# Tuning a minibinder against a GPP34 family phosphoprotein

The target was a GPP34 family phosphoprotein from Micrococcales. Its site was a largely helical surface, with hydrophobic side chains bordered by polar and charged ones.

Target sequence: MAIDDNARIQHAGARNAGGSPSQTATRLLIILDVLGDPITAPPQGLDAVSKVASLTRLEKLDFWLRNPDYLAGDLMTDYEDGLLTFDEVQPHLQRMLSGGAPSLHRYPMSRYLYGAYDRVDNALSILKTYGQIAHRRNGESGGKTRRDYFLLRSGRETLQKMRAGIPELRWYDEQAAAIMLLADAAQGARARRRQYMHPEYKDADHGSLIPPILDRVLVRADELGFALLDDTNKVATA

Starting minibinder, 74 residues: NKKKKLKKKIKKKANKALKKNDPGSIDVFFFFIAIHFLIDLVEDDEALDALEKALKEENPSPESILKIVKEFSP

Predicted structure:
């Protein structure tokens, strides 16, 4: 290959002023590891350990992982619809909305301006080049195709090493646990429809910023009685 | 943004040290991804300056670079 992989990763980071290919690749590893379907019969020639069935599903899971305000909103919607209990939702809202959450470049920094959807493609290419993931087309003889994305054992081992050395990744594991509560987390088409129910997302132009919705999420959480107690230093004292 | 520019500079220095290893190795990818991730977590400007200086002082192994970067991340 004529392209130096380290230079490729470095170049991608330089072109995206707020972007971090390493953070995106790390999130995709976590998504595949935690939210992917376990594999009992790996595809021939792949040492695969889990699978996510489409790019659309990967992108929607990453959207929730990157956007705690939207995730919190969707949890509250499922709570109001009777699909989740107060006790299932409360600890996740407190973690995400307390203002004390660890800095993994939450909110605006996780939503990079340039090609927010295209960054998943770059990170997938890096992970594939380094043998962390693979993909396969399905349905080729029926005329319909879709792409399955596989976490390879090497990718699980990389993530295991990262978790041992980087305690901050626990934030992503807890966010993935919250995503698992959503009624349609496993279904890319429903995840896309749910995103379009947010006017801030539905009305955004392609390639533009998706606006934060934190202010209305905080109001909604208060109206529903969720406790968001833990911001002793950022709240104006009485 | 001065912080972003400094992070890019620090990542370039780390990449130069990593290039002395086989880029196809799975261990090299682990070091690459972990080091870059941790650099991105550093928000304090004084910590970033100190990290840049610490990476200049020798021709370190990937393990040494990771250890240095961990000392400066939150």
């Amino acid at each position: 290959m004529a392209i130096d992989d380290n230079a490729r990763i470095q170049h991608a980071g330089a072109r995206n002023a707020g972007g971090s290919p390493s953070q995106t690749a790390t999130r995709l590893l976590i998504i595949l590891d935690v939210l992917g379907d376990p594999i009992t019969a790996p595809p021939q020639g792949l040492d695969a350990v889990s699978k996510v069935a489409s790019l659309t599903r990967l992108e929607k899971l990453d959207f929730w992982l990157r956007n705690p305000d939207y995730l919190a909103g969707d949890l509250m919607t499922d709570y109001e619809d009777g699909l989740l209990t107060f006790d299932e939702v409360q600890p996740h809202l407190q973690r995400m909305l307390s203002g004390g959450a660890p800095s993994l470049h939450r909110y605006p920094m996780s939503r990079y301006l340039y090609g927010a959807y295209d960054r998943v493609d770059n990170a997938l290419s890096i992970l594939k080049t380094y043998g962390q993931i693979a993909h396969r087309r399905n349905g080729e003889s029926g005329g319909k195709t879709r792409r399955d994305y596989f976490l390879l054992r090497s990718g699980r081992e990389t993530l295991q090493k990262m978790r041992a050395g980087i305690p901050e990744l626990r934030w992503y594991d807890e966010q993935a646990a919250a995503i698992m509560l959503l009624a349609d987390a496993a279904q890319g088409a429903r995840a896309r429809r749910r995103q379009y129910m947010h006017p801030e997302y539905k009305d955004a132009d392609h390639g533009s910023l998706i606006p934060p919705i934190l202010d209305r999420v905080l109001v909604r959480a208060d109206e529903l009685g969720f406790a968001l107690l833990d911001d002793t230093n950022k709240v104006a004292t009485a | 943004n001065k912080k972003k520019k400094l992070k890019k500079k620090i990542k370039k220095k780390a990449n130069k040290a990593l290039k002395k290893n086989d880029p196809g190795s799975i261990d090299v990818f682990f070091f690459f991804i972990a080091i870059h991730f941790l650099i991105d977590l550093v928000e304090d400007d004084e910590a970033l300056d100190a990290l840049e200086k610490a990476l200049k002082e020798e021709n370190p192994s990937p393990e040494s670079i990771l250890k240095i970067v961990k000392e400066f991340s939150p």

The binder engaged mainly through its second helix, which presented Phe29, Phe30, Ile33 and Phe37 between the acidic Asp27 and Asp40. All structures and effects on binding here were computed, making them plausible guesses rather than measurements. Each mutant was made from, and compared with, the best design so far, called the parent sequence.

## 1. I33L/L41Y

The complex with the binder bearing I33L/L41Y was predicted to be far looser than with the parent sequence. Binder Ile33 had rested against target Ser22 and Met162, and binder Leu41 against target Leu104 and Glu168. The mutant could not be placed reliably, leaving either substitution a possible cause.

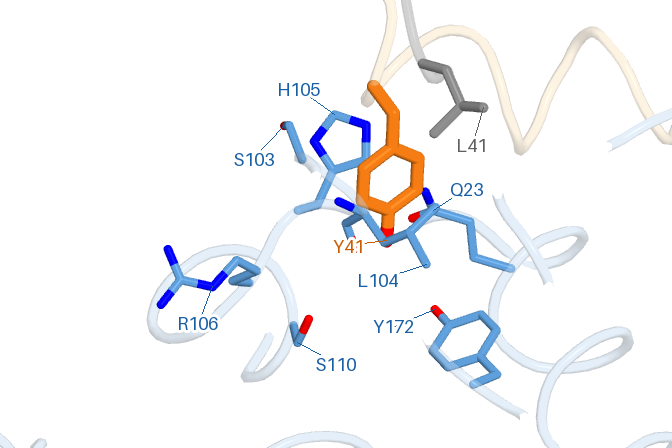
L41Y overlaid on the parent pose near target Leu104 and Tyr172, with the old side chain gray, the new one orange and target residues blue. Each close-up shows one of several predicted models, with close polar atoms joined by dashes; the text goes by what most predictions agree on, which may be fewer bonds.

## 2. I26L/D27W

With I26L/D27W, modelled binding came out far weaker. Binder Ile26 had only grazed target Ser154, whereas binder Asp27 had formed a salt bridge with target Lys161. No dependable complex emerged, perhaps because tryptophan cannot supply that negative charge.

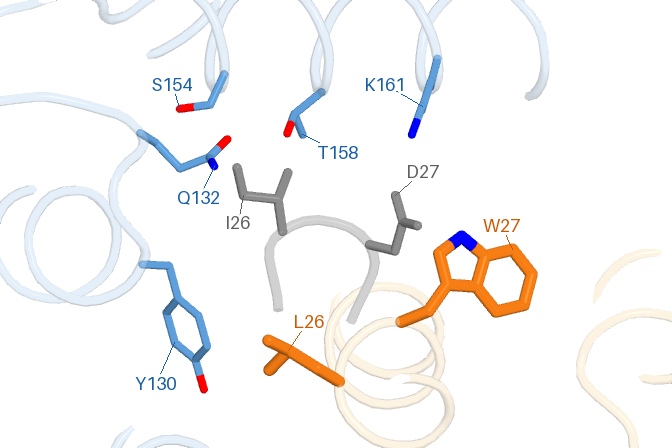
I26L/D27W overlaid on the parent pose near target Ser154 and Lys161.

## 3. K12H/L41R

In predicted binding, the K12H/L41R mutant was severely impaired. Binder Lys12, in the first helix, had merely brushed target Gln10. Arginine at binder position 41 might have paired with target Glu168, but would suit target Leu104 less well than leucine did. Without a trustworthy pose, the cause stayed uncertain.

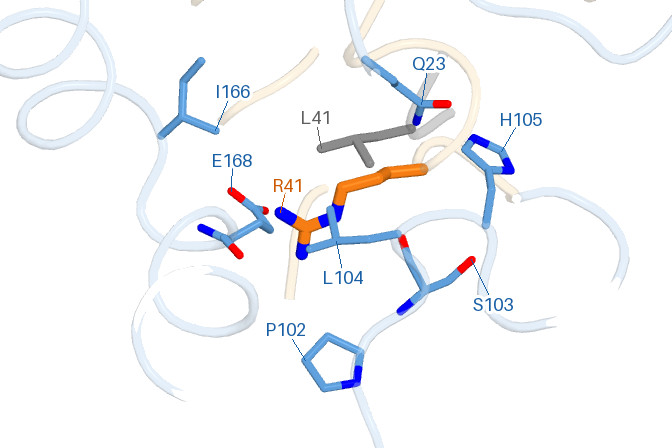
L41R overlaid on the parent pose near target Leu104 and Glu168.

## 4. N1S/I33L

The complex bearing N1S/I33L was predicted to be tighter, and this mutant became the parent sequence. Binder position 1 made no lasting contact before or after. Binder Leu33 still met target Ser22 and Met162, while binder Phe37 gained contact with that methionine.

Leucine branches farther from the backbone than isoleucine and favors helices, which may have improved the fit, although I33L was never tested alone. The result also made L41Y the likelier problem in the first mutant.

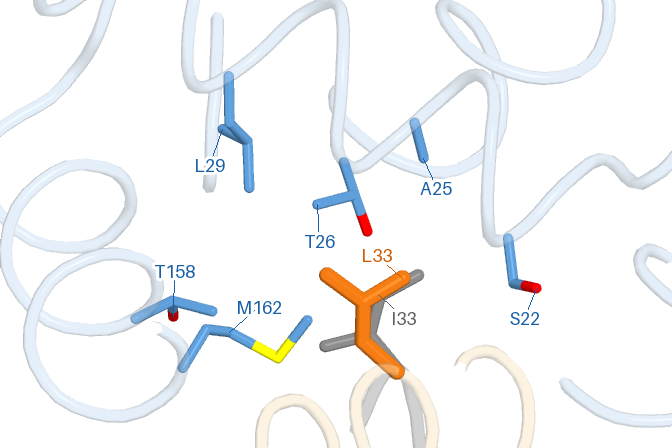
I33L beside target Ser22, Thr26 and Met162.

## 5. D27E/F37L

With D27E/F37L, computed binding came out far weaker than for the new parent sequence, and no convincing pose remained. Glutamate preserved the charge facing target Lys161 but lengthened its reach. Binder Phe37 had nestled among target Gln23, Thr26, Met162, Ile166, Leu169 and Tyr172, a space that leucine may have filled poorly.

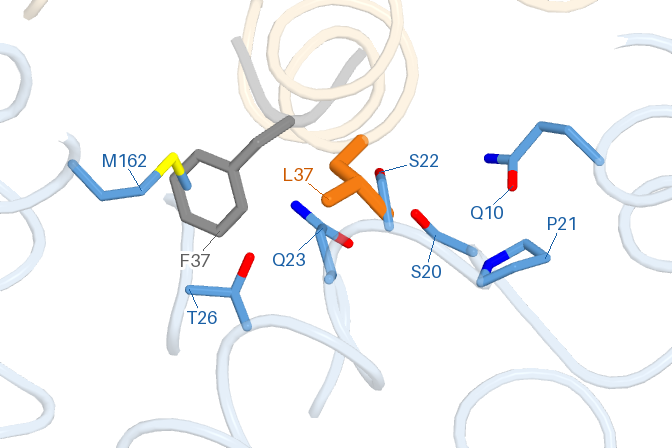
F37L overlaid on the parent pose near target Gln23, Thr26 and Met162.

## 6. K4G/D40N

The K4G/D40N mutant was greatly impaired in modelled binding, and its placement was uncertain. Binder Asp40 had hydrogen-bonded to target Ser20 and Ser22, and a neutral amide generally accepts such bonds less strongly. Binder Lys4 had only skimmed target Ala14 and Asn16, but glycine could have destabilized the binder's first helix.

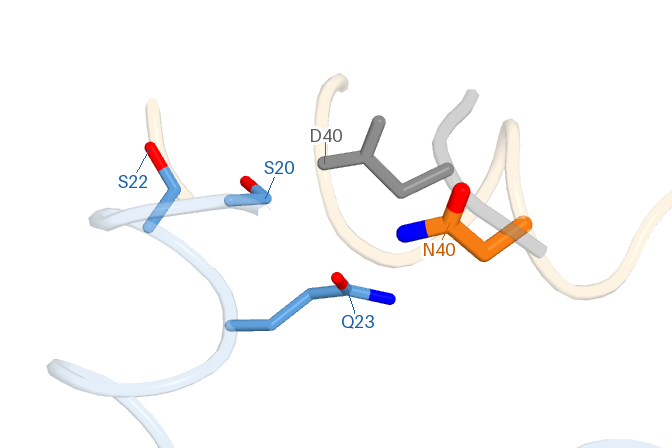
D40N beside target Ser20, Ser22 and Gln23.

## 7. F32I/L33M

The complex bearing F32I/L33M was expected to be far looser. Binder position 32 stayed against target Asn6, while binder Met33 reached target Ala25 and Thr26 as well as leucine's partners. However, the binder shifted: its Phe37 left target Met162, and its Asp40 lost the hydrogen bond to target Ser22. The longer methionine may have gained contacts at its neighbors' expense.

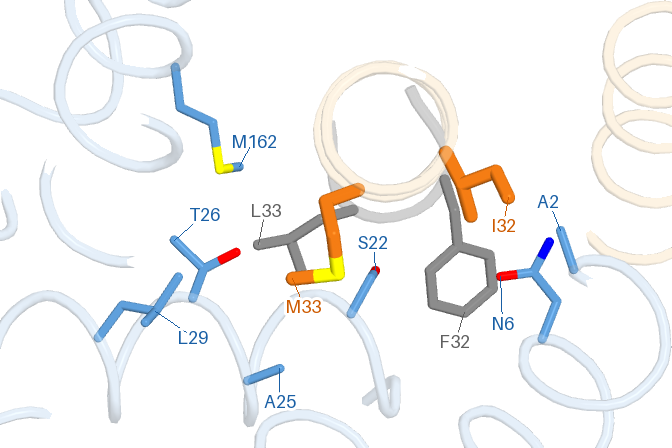
F32I/L33M with target Asn6, Ala25, Thr26 and Met162.

## 8. K19V/V28Y

With K19V/V28Y, predicted binding came out about equal, so the parent sequence stayed. Binder position 19 gave up contact with target Ile3 and a salt bridge to target Asp4. Binder position 28, formerly just grazing that isoleucine, now lay against target Tyr130. The pose moved, separating binder Phe37 from target Met162, and gains and losses plausibly cancelled.

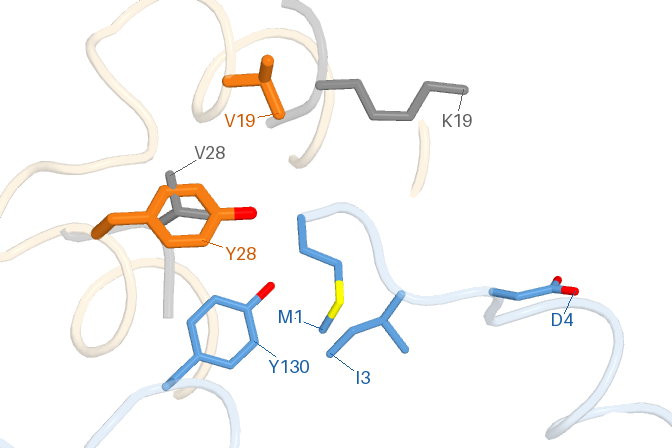
K19V/V28Y with target Ile3, Asp4 and Tyr130.

## 9. I26N/K70R

In computed binding, the I26N/K70R mutant was improved, and both substitutions joined the parent sequence. Binder Ile26 had lacked a steady partner. Asparagine there hydrogen-bonded to target Gln132, Thr158 and the backbone of Ser154, also resting against that serine. An amide both donates and accepts hydrogen bonds, which probably suited this polar edge.

In the binder's fourth helix, position 70 exchanged a hydrogen bond to the backbone of target Gly165 for a salt bridge with target Glu168. The pose also shifted, adding a backbone hydrogen bond between binder Phe37 and target Ser22. Neither substitution could take sole credit.

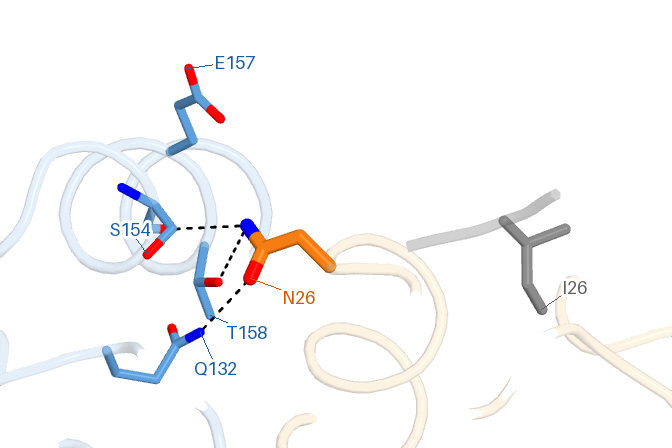
I26N, with the previous binder overlaid on the new pose, near target Gln132, Ser154 and Thr158.

## 10. F29W/F30W

The complex bearing F29W/F30W was predicted to be looser than with the updated parent sequence. Binder Trp29 added a hydrogen bond to target Gln132 but lost target Leu127. Binder Trp30 retained target Lys161 and Met162 and added Thr158. These contacts did not clearly explain the decline, though the larger rings may have seated less well.

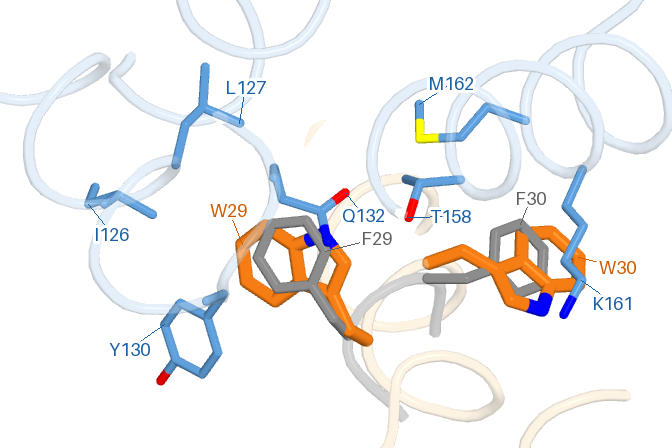
F29W/F30W with target Leu127, Gln132, Lys161 and Met162.

## 11. F30L/F37L

With F30L/F37L, modelled binding came out far weaker, with no reliable arrangement of the chains. Both binder phenylalanines had touched target Met162, and the ring at position 37 had also reached target Ile166 and Leu169. Leucine is hydrophobic too, so size and shape presumably mattered at one or both positions.

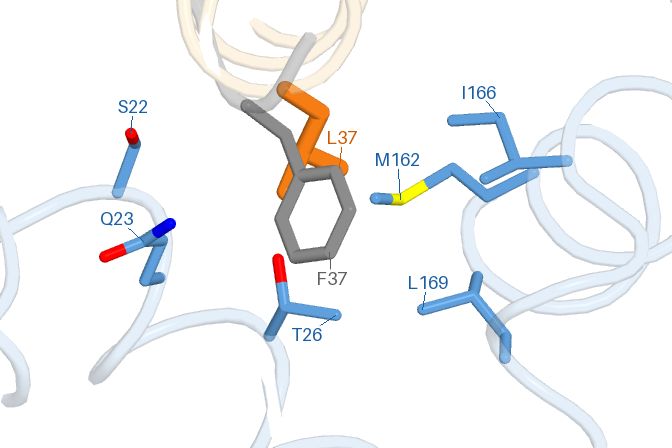
F37L among target Thr26, Met162, Ile166 and Leu169.

## 12. F29E/A34Y

Predicted binding of the F29E/A34Y mutant was severely impaired, and its pose was unresolved. Binder Phe29 had sat among target Ile126, Leu127, Tyr130, Gln132 and Thr158, where burying a charge would probably be costly. Binder Ala34 had lightly touched target Met162 and Ile166, possibly leaving too little room for tyrosine.

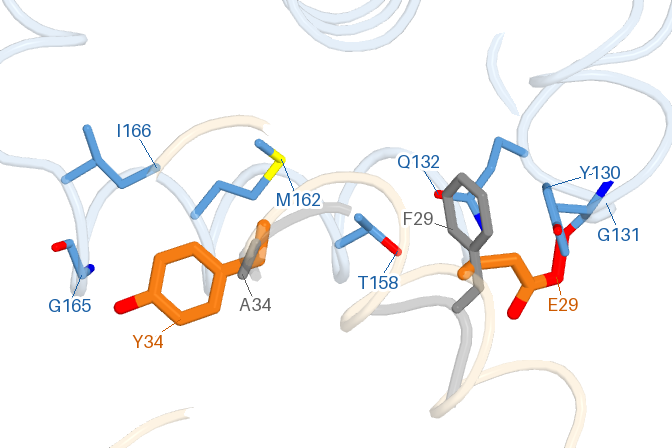
F29E/A34Y with target Tyr130, Gln132, Met162 and Ile166.

## 13. F37H/D40L

The complex bearing F37H/D40L was expected to be far looser, and could not be modelled with confidence. Histidine offered a smaller, more polar ring to target Met162, Ile166 and Leu169. Leucine's side chain could not hydrogen-bond to target Ser20 and Ser22. Either mismatch might have been enough.

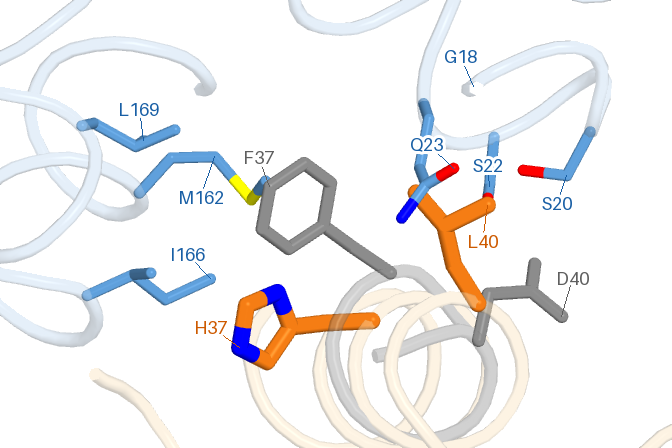
F37H/D40L overlaid on the parent pose near target Ser20, Ser22 and Ile166.

## 14. F37M/D40N

With F37M/D40N, computed binding came out weaker. Binder Met37 kept target Gln23 and Ile166 and reached Leu104, but lost target Thr26, Met162, Leu169 and the backbone hydrogen bond with Ser22. Binder Asn40 bonded to target Gln23 instead of the serines. A pose survived, so D40N did not invariably abolish one, and K4G may have contributed to the sixth mutant's decline.

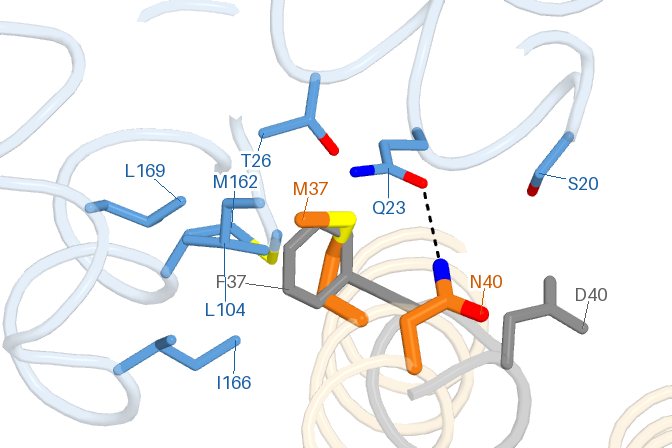
F37M/D40N with target Ser20, Gln23, Leu104 and Ile166.

## 15. F29Y/F30L

In modelled binding, the F29Y/F30L mutant was greatly impaired. No credible pose was available to show why. The hydroxyl of binder Tyr29 might have fitted badly near target Ile126 and Leu127, or binder Leu30 might have covered target Lys161 and Met162 less fully than a ring.

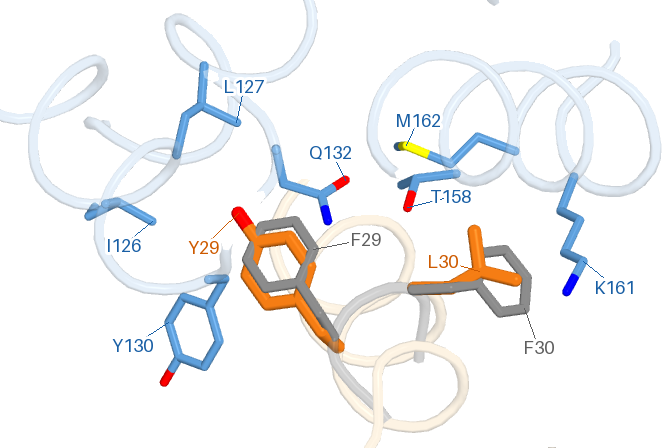
F29Y/F30L with target Ile126, Leu127, Lys161 and Met162.

## 16. L33V/L38T

The complex bearing L33V/L38T was predicted to be far looser. Binder Val33 kept target Met162 but lost Ser22, and binder Thr38 scarcely reached target Ile166, against which leucine had rested. Although binder Leu41 gained contact with target Glu168, binder Asn26 lost its hold on target Ser154 and Thr158. Both replacements were shorter and beta-branched, which may have compromised the packing and the helix itself.

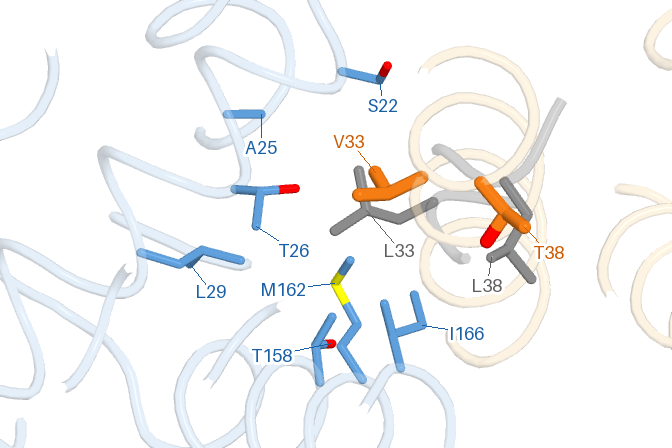
L33V/L38T with target Ser22, Met162 and Ile166.

## 17. F37Y/R70Q

With F37Y/R70Q, predicted binding came out about equal, and the parent sequence was retained. Binder Tyr37 preserved phenylalanine's contacts except for target Met162. Binder Gln70 replaced the salt bridge to target Glu168 with a hydrogen bond to the backbone of target Gly165. Unless the changes offset each other, tyrosine was tolerated and the salt bridge was dispensable.

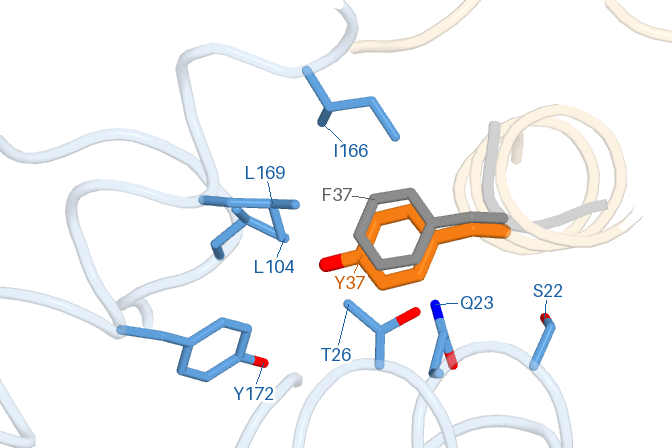
F37Y among target Gln23, Thr26, Ile166 and Leu169.

## The resulting design and what the target favored

The best design carried N1S/I26N/I33L/K70R. It was predicted to bind far better than the starting sequence, with a confidently modelled interface.

Final sequence: SKKKKLKKKIKKKANKALKKNDPGSNDVFFFFLAIHFLIDLVEDDEALDALEKALKEENPSPESILKIVREFSP

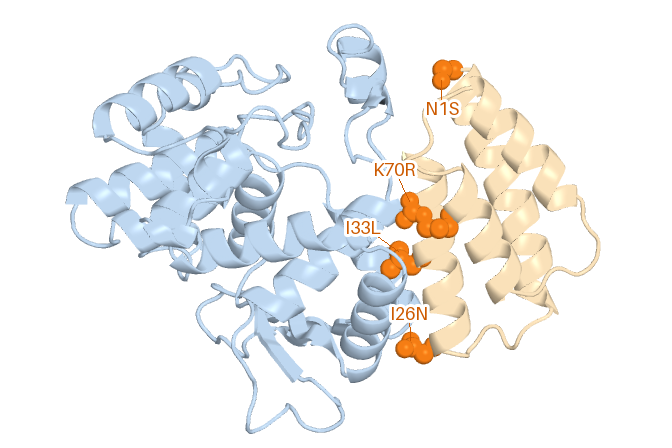
The final complex, with the target pale blue, the binder pale orange and the side chains changed by N1S/I26N/I33L/K70R as orange spheres.

The predictions favored a binder helix with a closely fitted hydrophobic face. Binder Phe29 met the target patch around Leu127 and Tyr130, while binder Phe30, Leu33 and Phe37 gathered around target Met162, and binder Leu38 covered target Ile166. Position 37 appeared to need a large aromatic ring, either phenylalanine or tyrosine, and position 33 fared best with leucine.

At the edges, the predictions favored polar partners: binder Asn26 for target Gln132, Ser154 and Thr158, binder Asp27 for target Lys161, and binder Asp40 for target Ser20 and Ser22. Binder Arg70 paired with target Glu168 but seemed more replaceable.

Because substitutions came in pairs, individual warnings remained inferences. The predictions disfavored binders that enlarged the rings at 29 and 30, put leucine at 30 or 37, shortened 33 and 38, placed tyrosine or arginine at 41, replaced the aspartate at 27 or 40, or brought charge into the hydrophobic face.